A histidine on a loop, just ahead of a helix carrying two neighbouring glutamates, marked one side of the site on this target, a nuclear transport factor 2 family protein from Lonsdalea britannica. The binder was a nanobody, numbered here sequentially along its chain. All structures and binding effects, however plausible, were computed rather than measured.

Target: MSQIVMNALQEIINNPEHNEERIAVYFSPDYQQQVDGKHLGYDEFVKHMGLLKTKTRRMTLSVLSIVAEGETVFTHHEVKVEKGEGRDSLFEVLAHYRLSSDKIVSCQELTRMIYGENSDRNLGSRS

Starting nanobody: DVQLVESGGGLVQPGGSLRLSCAASESISSLSLVAWYRQGPGEQRELVAVIFKDGSTYYADSVKGRFTISRDNAKNMVYLLMSNLRPEDTAVYYCNRNDGAPWGQGTQVTVSS

A model of the two together, with the target as the first chain:
């Protein structure tokens, strides 16, 4: 279960290209996300990831810890967001994933900006 | 393989208007998004506007309220209507799918000083 989450995070963060078919490999069409109390369904999540990748020059994933039991996975990871010209942001994420049939069906996250511009505070909360 | 070709650039006075076209060689109805970017002299390429396949849009703050992105699936076209142009809008404009497709030649927009 943890490898599915690791591969999903690599696809949505490290891959600079937006590919809906690859997202569908890891995420259920019934996917639901909550980030700091805000809710996104599957279509909203996919659109958000496409926009985020289009707005940023590069995102980089660093996984600090990952644990799994059954169909539950928790991650502690960081996302560095580069917008060019030295305008970088770093976000710390605690995430709770649930899986079903080898796909991610839900995620609940807490996100904190470690550094960055004030305009970026909501960038990582959608994840 | 869907190719995107930019056109419609030119020289325009400040406050003027211009419509850029992004012509696709095949259907665009299934593309996740089409985006317009621009690159000024000595600058990095920056996002201008995005249109998603559901018709929703996004605009960079610098162009919001002045530029309009639209699509015509029947003609396989994406447009960028630019109004109230300023000298800082001078750039080569590109359209791209952000899915790994190569960049086109772009179209030059020059807002005269």
């Amino acid at each position: 279960m943890s490898q599915i989450v690791m591969n999903a995070l690599q696809e949505i963060i490290n891959n600079p290209e937006h590919n809906e078919e690859r997202i569908a490999v890891y995420f259920s069409p019934d996917y639901q996300q909550q980030v700091d109390g805000k809710h996104l369904g599957y279509d909203e999540f996919v659109k958000h990831m496409g926009l985020l990748k289009t707005k940023t020059r590069r995102m980089t994933l660093s996984v600090l810890s990952i644990v799994a039991e059954g169909e539950t996975v928790f991650t502690h990871h960081e996302v560095k967001v580069e917008k060019g010209e030295g305008r970088d942001s770093l976000f710390e994420v605690l995430a709770h994933y649930r899986l079903s049939s080898d796909k991610i069906v839900s995620c609940q996250e807490l996100t904190r900006m470690i550094y960055g511009e004030n305009s970026d505070r909501n960038l990582g909360s959608r994840s | 393989d869907v190719q995107l070709v930019e056109s419609g650039g030119g020289l325009v006075q400040p406050g003027g208007s211009l419509r850029l076209s992004c012509a696709a060689s095949e259907s665009i109805s299934s593309l996740s998004l089409v985006a317009w970017y621009r690159q000024g002299p000595g600058e990095q390429r920056e996002l201008v506007a995005v249109i998603f396949k559901d018709g929703s849009t996004y605009y960079a703050d610098s162009v919001k309220g002045r530029f309009t992105i639209s699509r015509d699936n029947a003609k396989n076209m994406v447009y960028l209507l630019m109004s109230n142009l300023r000298p800082e809008d001078t750039a080569v404009y590109y359209c791209n799918r952000n899915d790994g497709a190569p960049w086109g030649q772009g179209t030059q927009v020059t807002v005269s000083s």

Each design was made from the parent, the best binder up to that point, and compared with it.

## Design 1: Y58H

The binder's Tyr58, in CDR2, lay against the target's Leu51 and Lys55. The Y58H variant's predicted binding was on par with the parent's, and the swap was not kept. His58 reached only Leu51, but a smaller ring apparently covered enough of this helix.

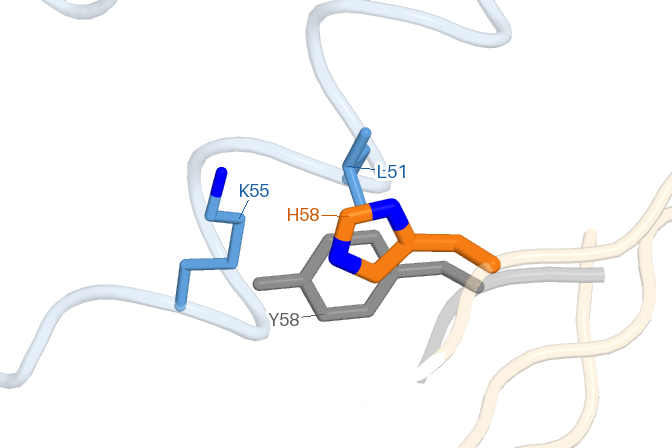
Y58H beside the target's Leu51 and Lys55, with the old side chain gray, the new one orange and target residues blue. Each close-up shows one of several predicted models, with close polar atoms joined by dashes; the text follows the consensus of the predictions, so the two can differ.

## Design 2: S32T+V50L+F52H

In CDR1, Ser32 hydrogen-bonded to the target's His18 and Glu20. In CDR2, Val50 grazed the target's Leu51 and Thr54, and Phe52 rested on its Lys47 and Leu51. These swaps yielded a far looser predicted binder and were dropped. No reliable pose emerged, and no single swap could be blamed.

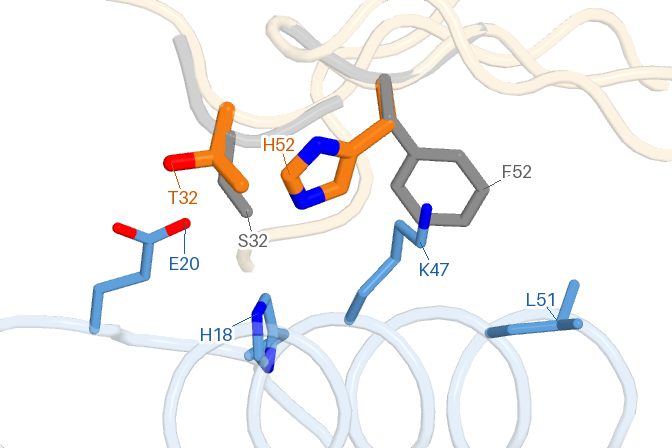
F52H and S32T, laid onto the parent's pose, with the target's His18, Glu20, Lys47 and Leu51.

## Design 3: Y58D

Tyr58 still covered the target's Leu51 and Lys55. The binder with Y58D was a much weaker predicted hit and was discarded. It could not be placed with confidence. Despite the nearby lysine, a short, charged side chain was probably a poor substitute for a ring over leucine.

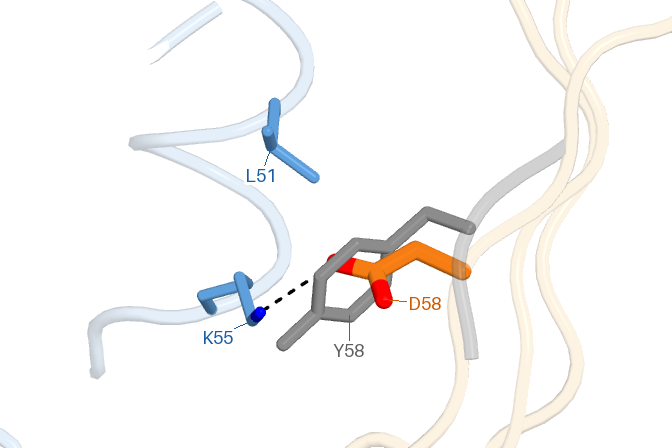
Y58D with the target's Leu51 and Lys55.

## Design 4: S32H+K53R+G100N

Ser32 bonded to the target's His18 and Glu20, Lys53 in CDR2 formed a salt bridge with that same glutamate, and Gly100 in CDR3 brushed the target's Glu17. Together, the swaps appeared to favor predicted binding, and this design became the parent.

The pose shifted. His32 settled against the target's His18, Asn19 and Glu20, hydrogen-bonding to the Glu20 backbone and to Glu21. Arg53 paired with Glu21, and Asn100 met the target's Pro16. The binder's Arg97 gained a salt bridge to Glu17 and Tyr58 a hydrogen bond to Lys55, while Asn98 lost its backbone bond to His18. Broader contact around the target's loop may have helped, though the credit could not be divided.

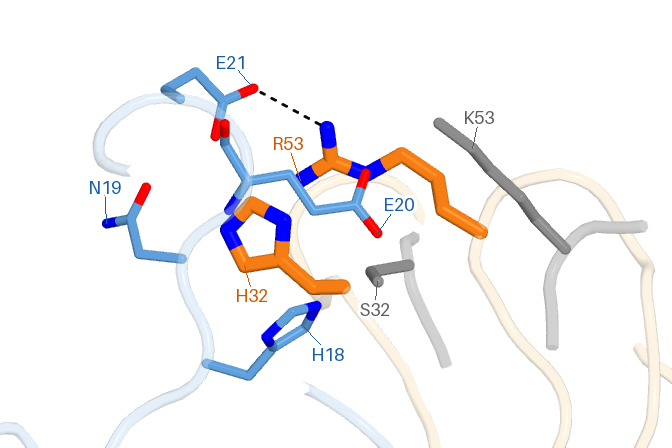
S32H and K53R with the target's His18, Asn19, Glu20 and Glu21.

## Design 5: R53M

Arg53 held a salt bridge to the target's Glu21. The computed effect of R53M on binding was neutral, and the parent stayed. Met53 found no lasting contact, suggesting that the bridge was dispensable, perhaps because exposed ion pairs gain little over contact with water.

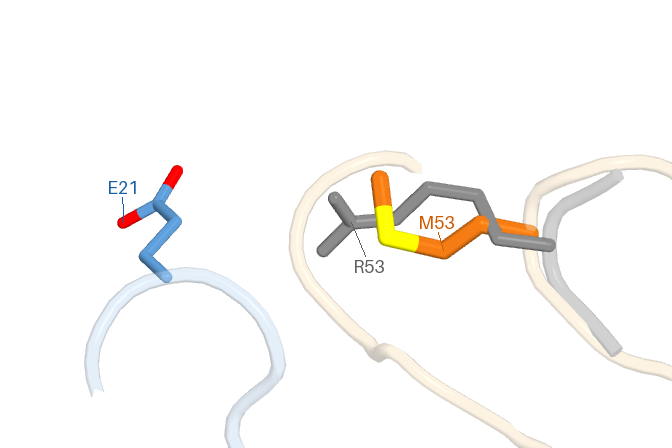
R53M with the target's Glu21.

## Design 6: D54Y

Asp54, in CDR2, paired with the target's Lys47. With D54Y applied, predicted binding was sharply reduced, and the swap was rejected. Tyr54 only skimmed the target's Glu20, and the binder's His32 and Tyr58 lost their hydrogen bonds to Glu21 and Lys55. Extra packing on Leu51 apparently could not replace these bonds and the charge pair.

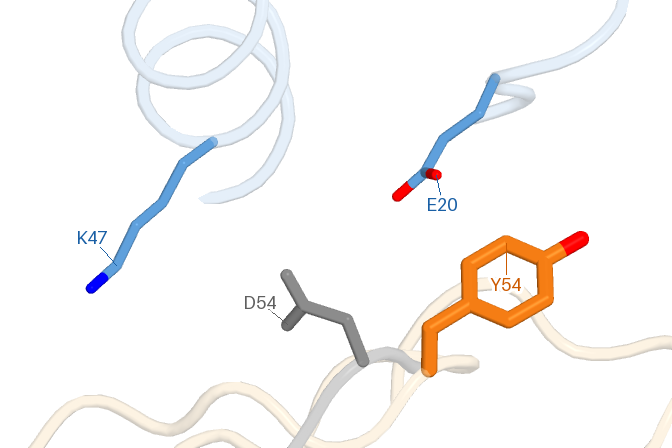
D54Y with the target's Glu20 and Lys47.

## Design 7: D99Y

Asp99, in CDR3, sat against the target's Thr56 and Arg57. The D99Y variant was predicted to bind more strongly than the parent and replaced it. Tyr99 touched the same residues, and the binder's Phe52 regained contact with Leu51, lost in the earlier pose shift. The contacts explained little, though a neutral side chain may have been easier to shield from water than a carboxylate.

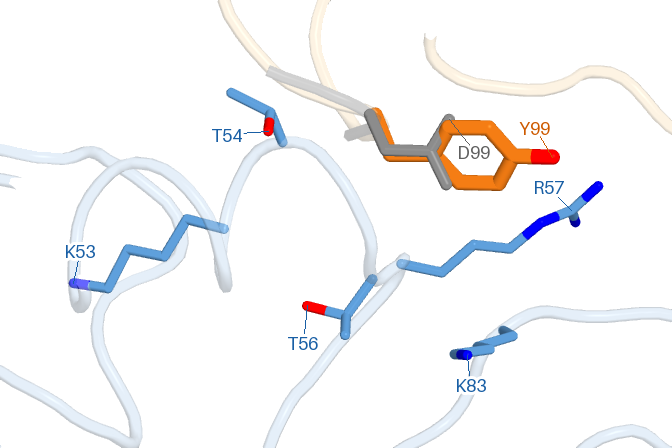
D99Y with the target's Thr54, Thr56 and Arg57.

## Design 8: N100G

Asn100 touched the target's Pro16 and Arg57 and hydrogen-bonded to the Arg57 backbone. Reverting it yielded a binder predicted to be equivalent to the parent, which was retained. Gly100 made only glancing contact with the target's Thr56 and Arg57, so the asparagine seemed to contribute little in this background.

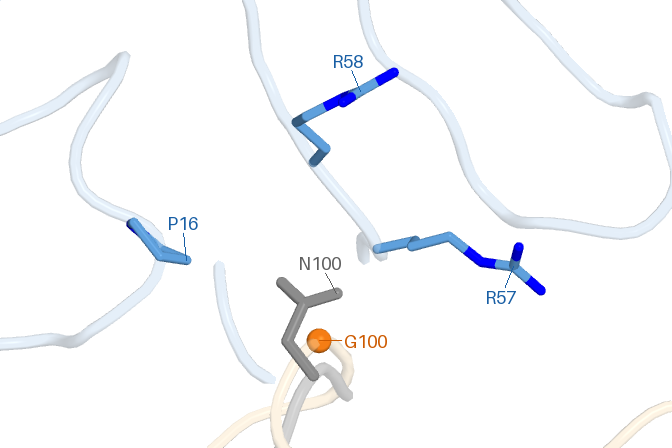
N100G with the target's Pro16, Arg57 and Arg58.

## Design 9: F52E

Phe52 lay across the target's Lys47 and Leu51. The binder with F52E was a far weaker predicted hit and was set aside. The modelling gave no dependable pose. A carboxylate probably suited neither the leucine nor the lysine's hydrocarbon stem.

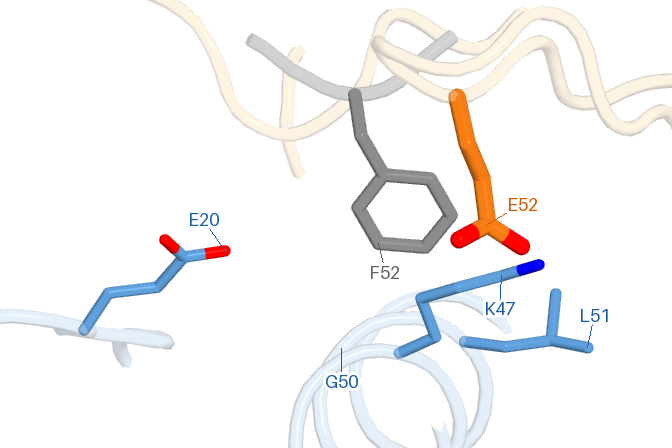
F52E with the target's Glu20, Lys47, Gly50 and Leu51.

## Design 10: R53D

Arg53 was again paired with the target's Glu21. Taken on its own, R53D appeared to disfavor predicted binding heavily, and it was dropped. Asp53 sat close to the target's Glu20. Since methionine had been tolerated, repulsion between like charges was a likelier cause than the missing bridge.

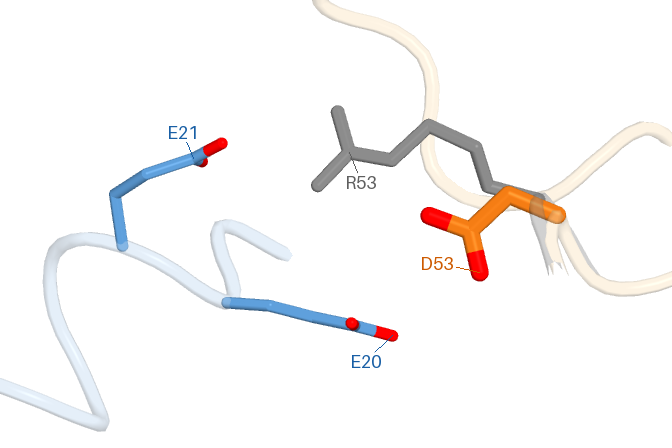
R53D with the target's Glu20 and Glu21.

## Design 11: L33Y

Leu33, in CDR1, nestled among the target's His18, Gly50 and Thr54. The predicted effect of L33Y was severely detrimental, and leucine stayed. Tyr33 lost Gly50, while the binder's His32 lost its bond to Glu21 and Phe52 its contact with Lys47. The ring was probably too bulky for the space between the target's loop and helix.

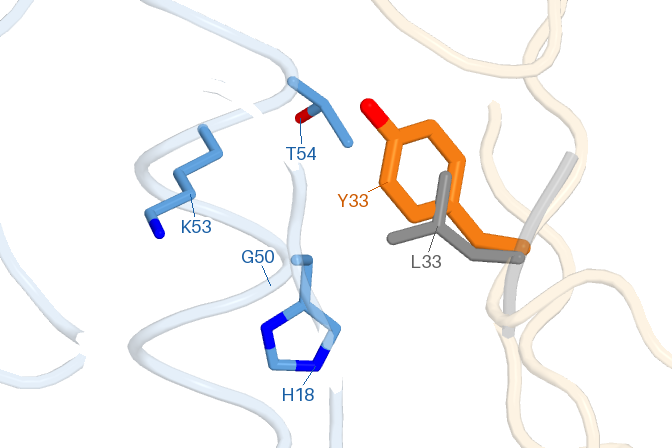
L33Y with the target's His18, Gly50 and Thr54.

## Design 12: H32K

His32 spanned the target's His18, Asn19 and Glu20 and hydrogen-bonded to Glu21. With H32K applied, binding was expected to be greatly reduced, and the swap was not kept. Lys32 touched only Glu20, and the binder's Arg53 lost its salt bridge. Even beside glutamates, shape seemed to matter more than positive charge.

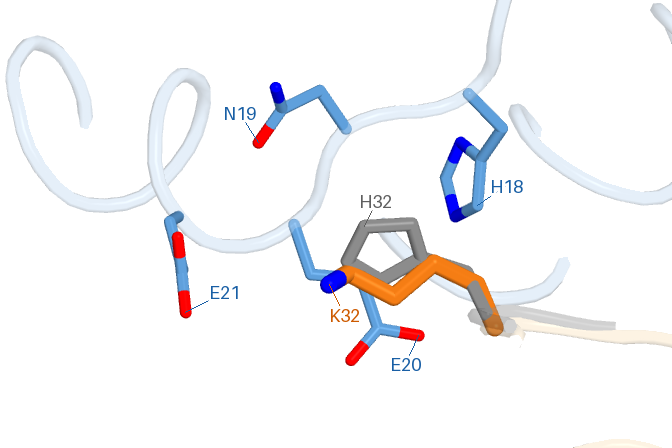
H32K with the target's His18, Asn19, Glu20 and Glu21.

## Design 13: Y58R

Tyr58 rested on the target's Leu51 and Lys55, hydrogen-bonding to the latter. The Y58R variant's predicted binding was weaker, so the parent stood. Arg58 reached only Leu51. Histidine had done likewise without penalty in an earlier parent, so the trouble may have been a flexible, positive side chain among the target's lysines.

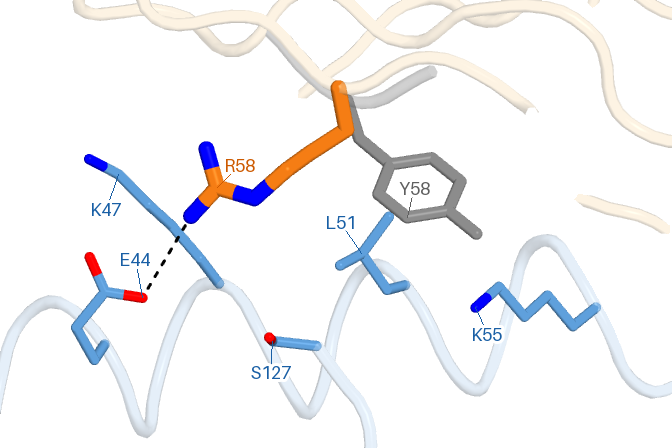
Y58R with the target's Lys47, Leu51 and Lys55.

## Design 14: Y99N

Tyr99 leaned on the target's Thr56 and Arg57. Y99N yielded a binder computed to match the parent, and tyrosine was retained. Asn99 touched the target's Thr54 and Thr56. The gain over aspartate therefore probably owed more to removing the charge than to adding a ring.

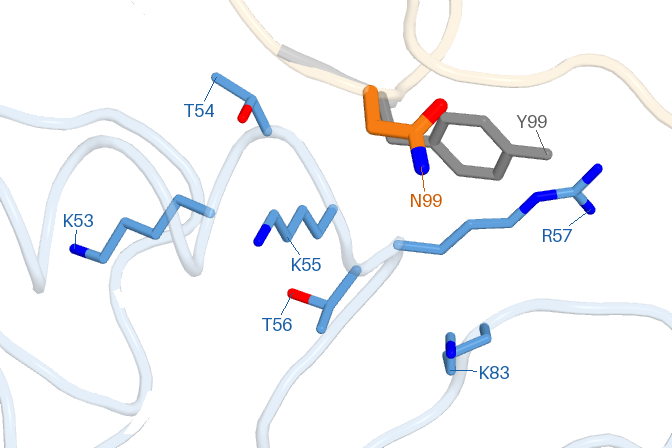
Y99N with the target's Thr54, Thr56 and Arg57.

## Design 15: H32N

His32 contacted the target's stretch from His18 to Glu21. The binder with H32N was a weaker predicted hit and was passed over. Asn32 bonded to the His18 backbone and touched His18 and Glu20, but missed Asn19 and Glu21. The amide apparently mimicked histidine better than lysine had, yet covered less surface than the ring.

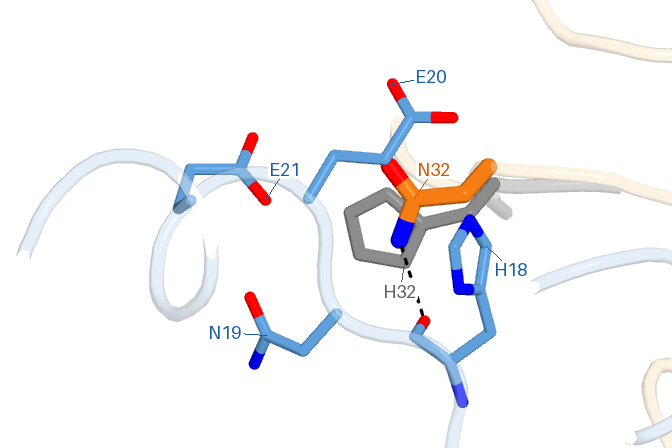
H32N with the target's His18, Asn19, Glu20 and Glu21.

## Design 16: L33I

Leu33 filled the space bounded by the target's His18, Gly50 and Thr54. Taken on its own, L33I appeared to favor predicted binding, and it was carried forward. Ile33 kept the same partners, while the binder's Arg97 gained packing against Glu17 and Phe52 lost contact with Leu51. The contacts gave no clear reason, though isoleucine's branching may have fitted more snugly.

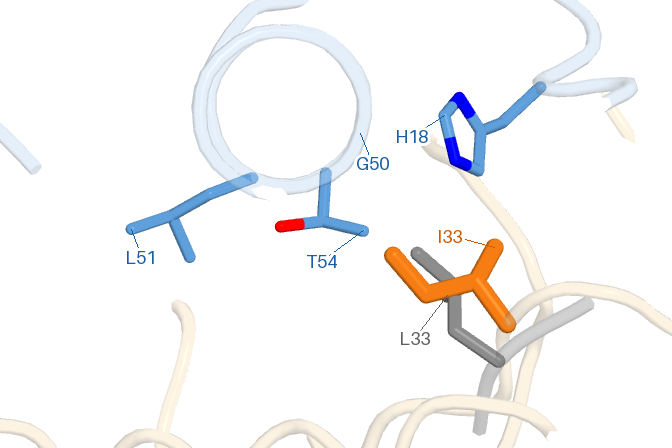
L33I with the target's His18, Gly50, Leu51 and Thr54.

## What the target favored

The best design overall carried S32H+L33I+K53R+D99Y+G100N. It had a confidently modelled interface and was predicted to bind far better than the starting nanobody.

Final nanobody: DVQLVESGGGLVQPGGSLRLSCAASESISSLHIVAWYRQGPGEQRELVAVIFRDGSTYYADSVKGRFTISRDNAKNMVYLLMSNLRPEDTAVYYCNRNYNAPWGQGTQVTVSS

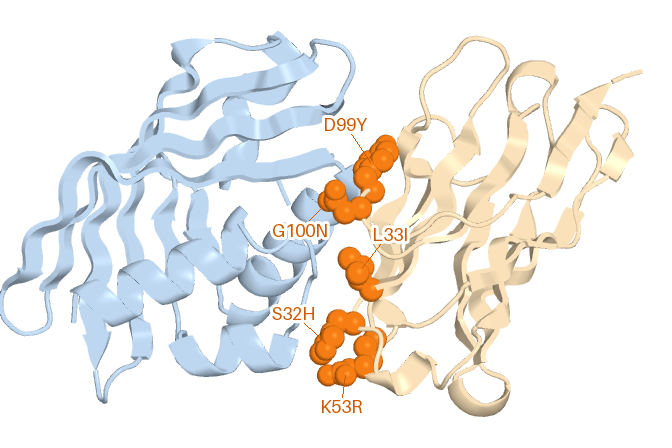
The final complex, with the target pale blue, the binder pale orange and side chains that differ from the start as orange spheres.

The predictions favored histidine at binder position 32, against the target's His18 to Glu21, and a compact aliphatic residue, preferably isoleucine, at 33. Along the target's helix they favored Phe52 over Lys47, Asp54 paired with that lysine, and a ring at 58 over Leu51. Binder position 99 did best with a neutral side chain, while 53 accepted arginine or methionine and 100 asparagine or glycine. Framework contacts from the binder's Tyr37, Gln44 and Leu47, and the CDR3 contacts of Arg97 and Asn98, went untested.

The predictions argued against acidic residues at binder positions 52, 53, 58 and 99, tyrosine at 33 or 54, and asparagine at 32. Lysine at 32 and arginine at 58 were also disfavored. An opposite charge nearby on the target was not, by itself, a good reason to give up a well-fitting ring.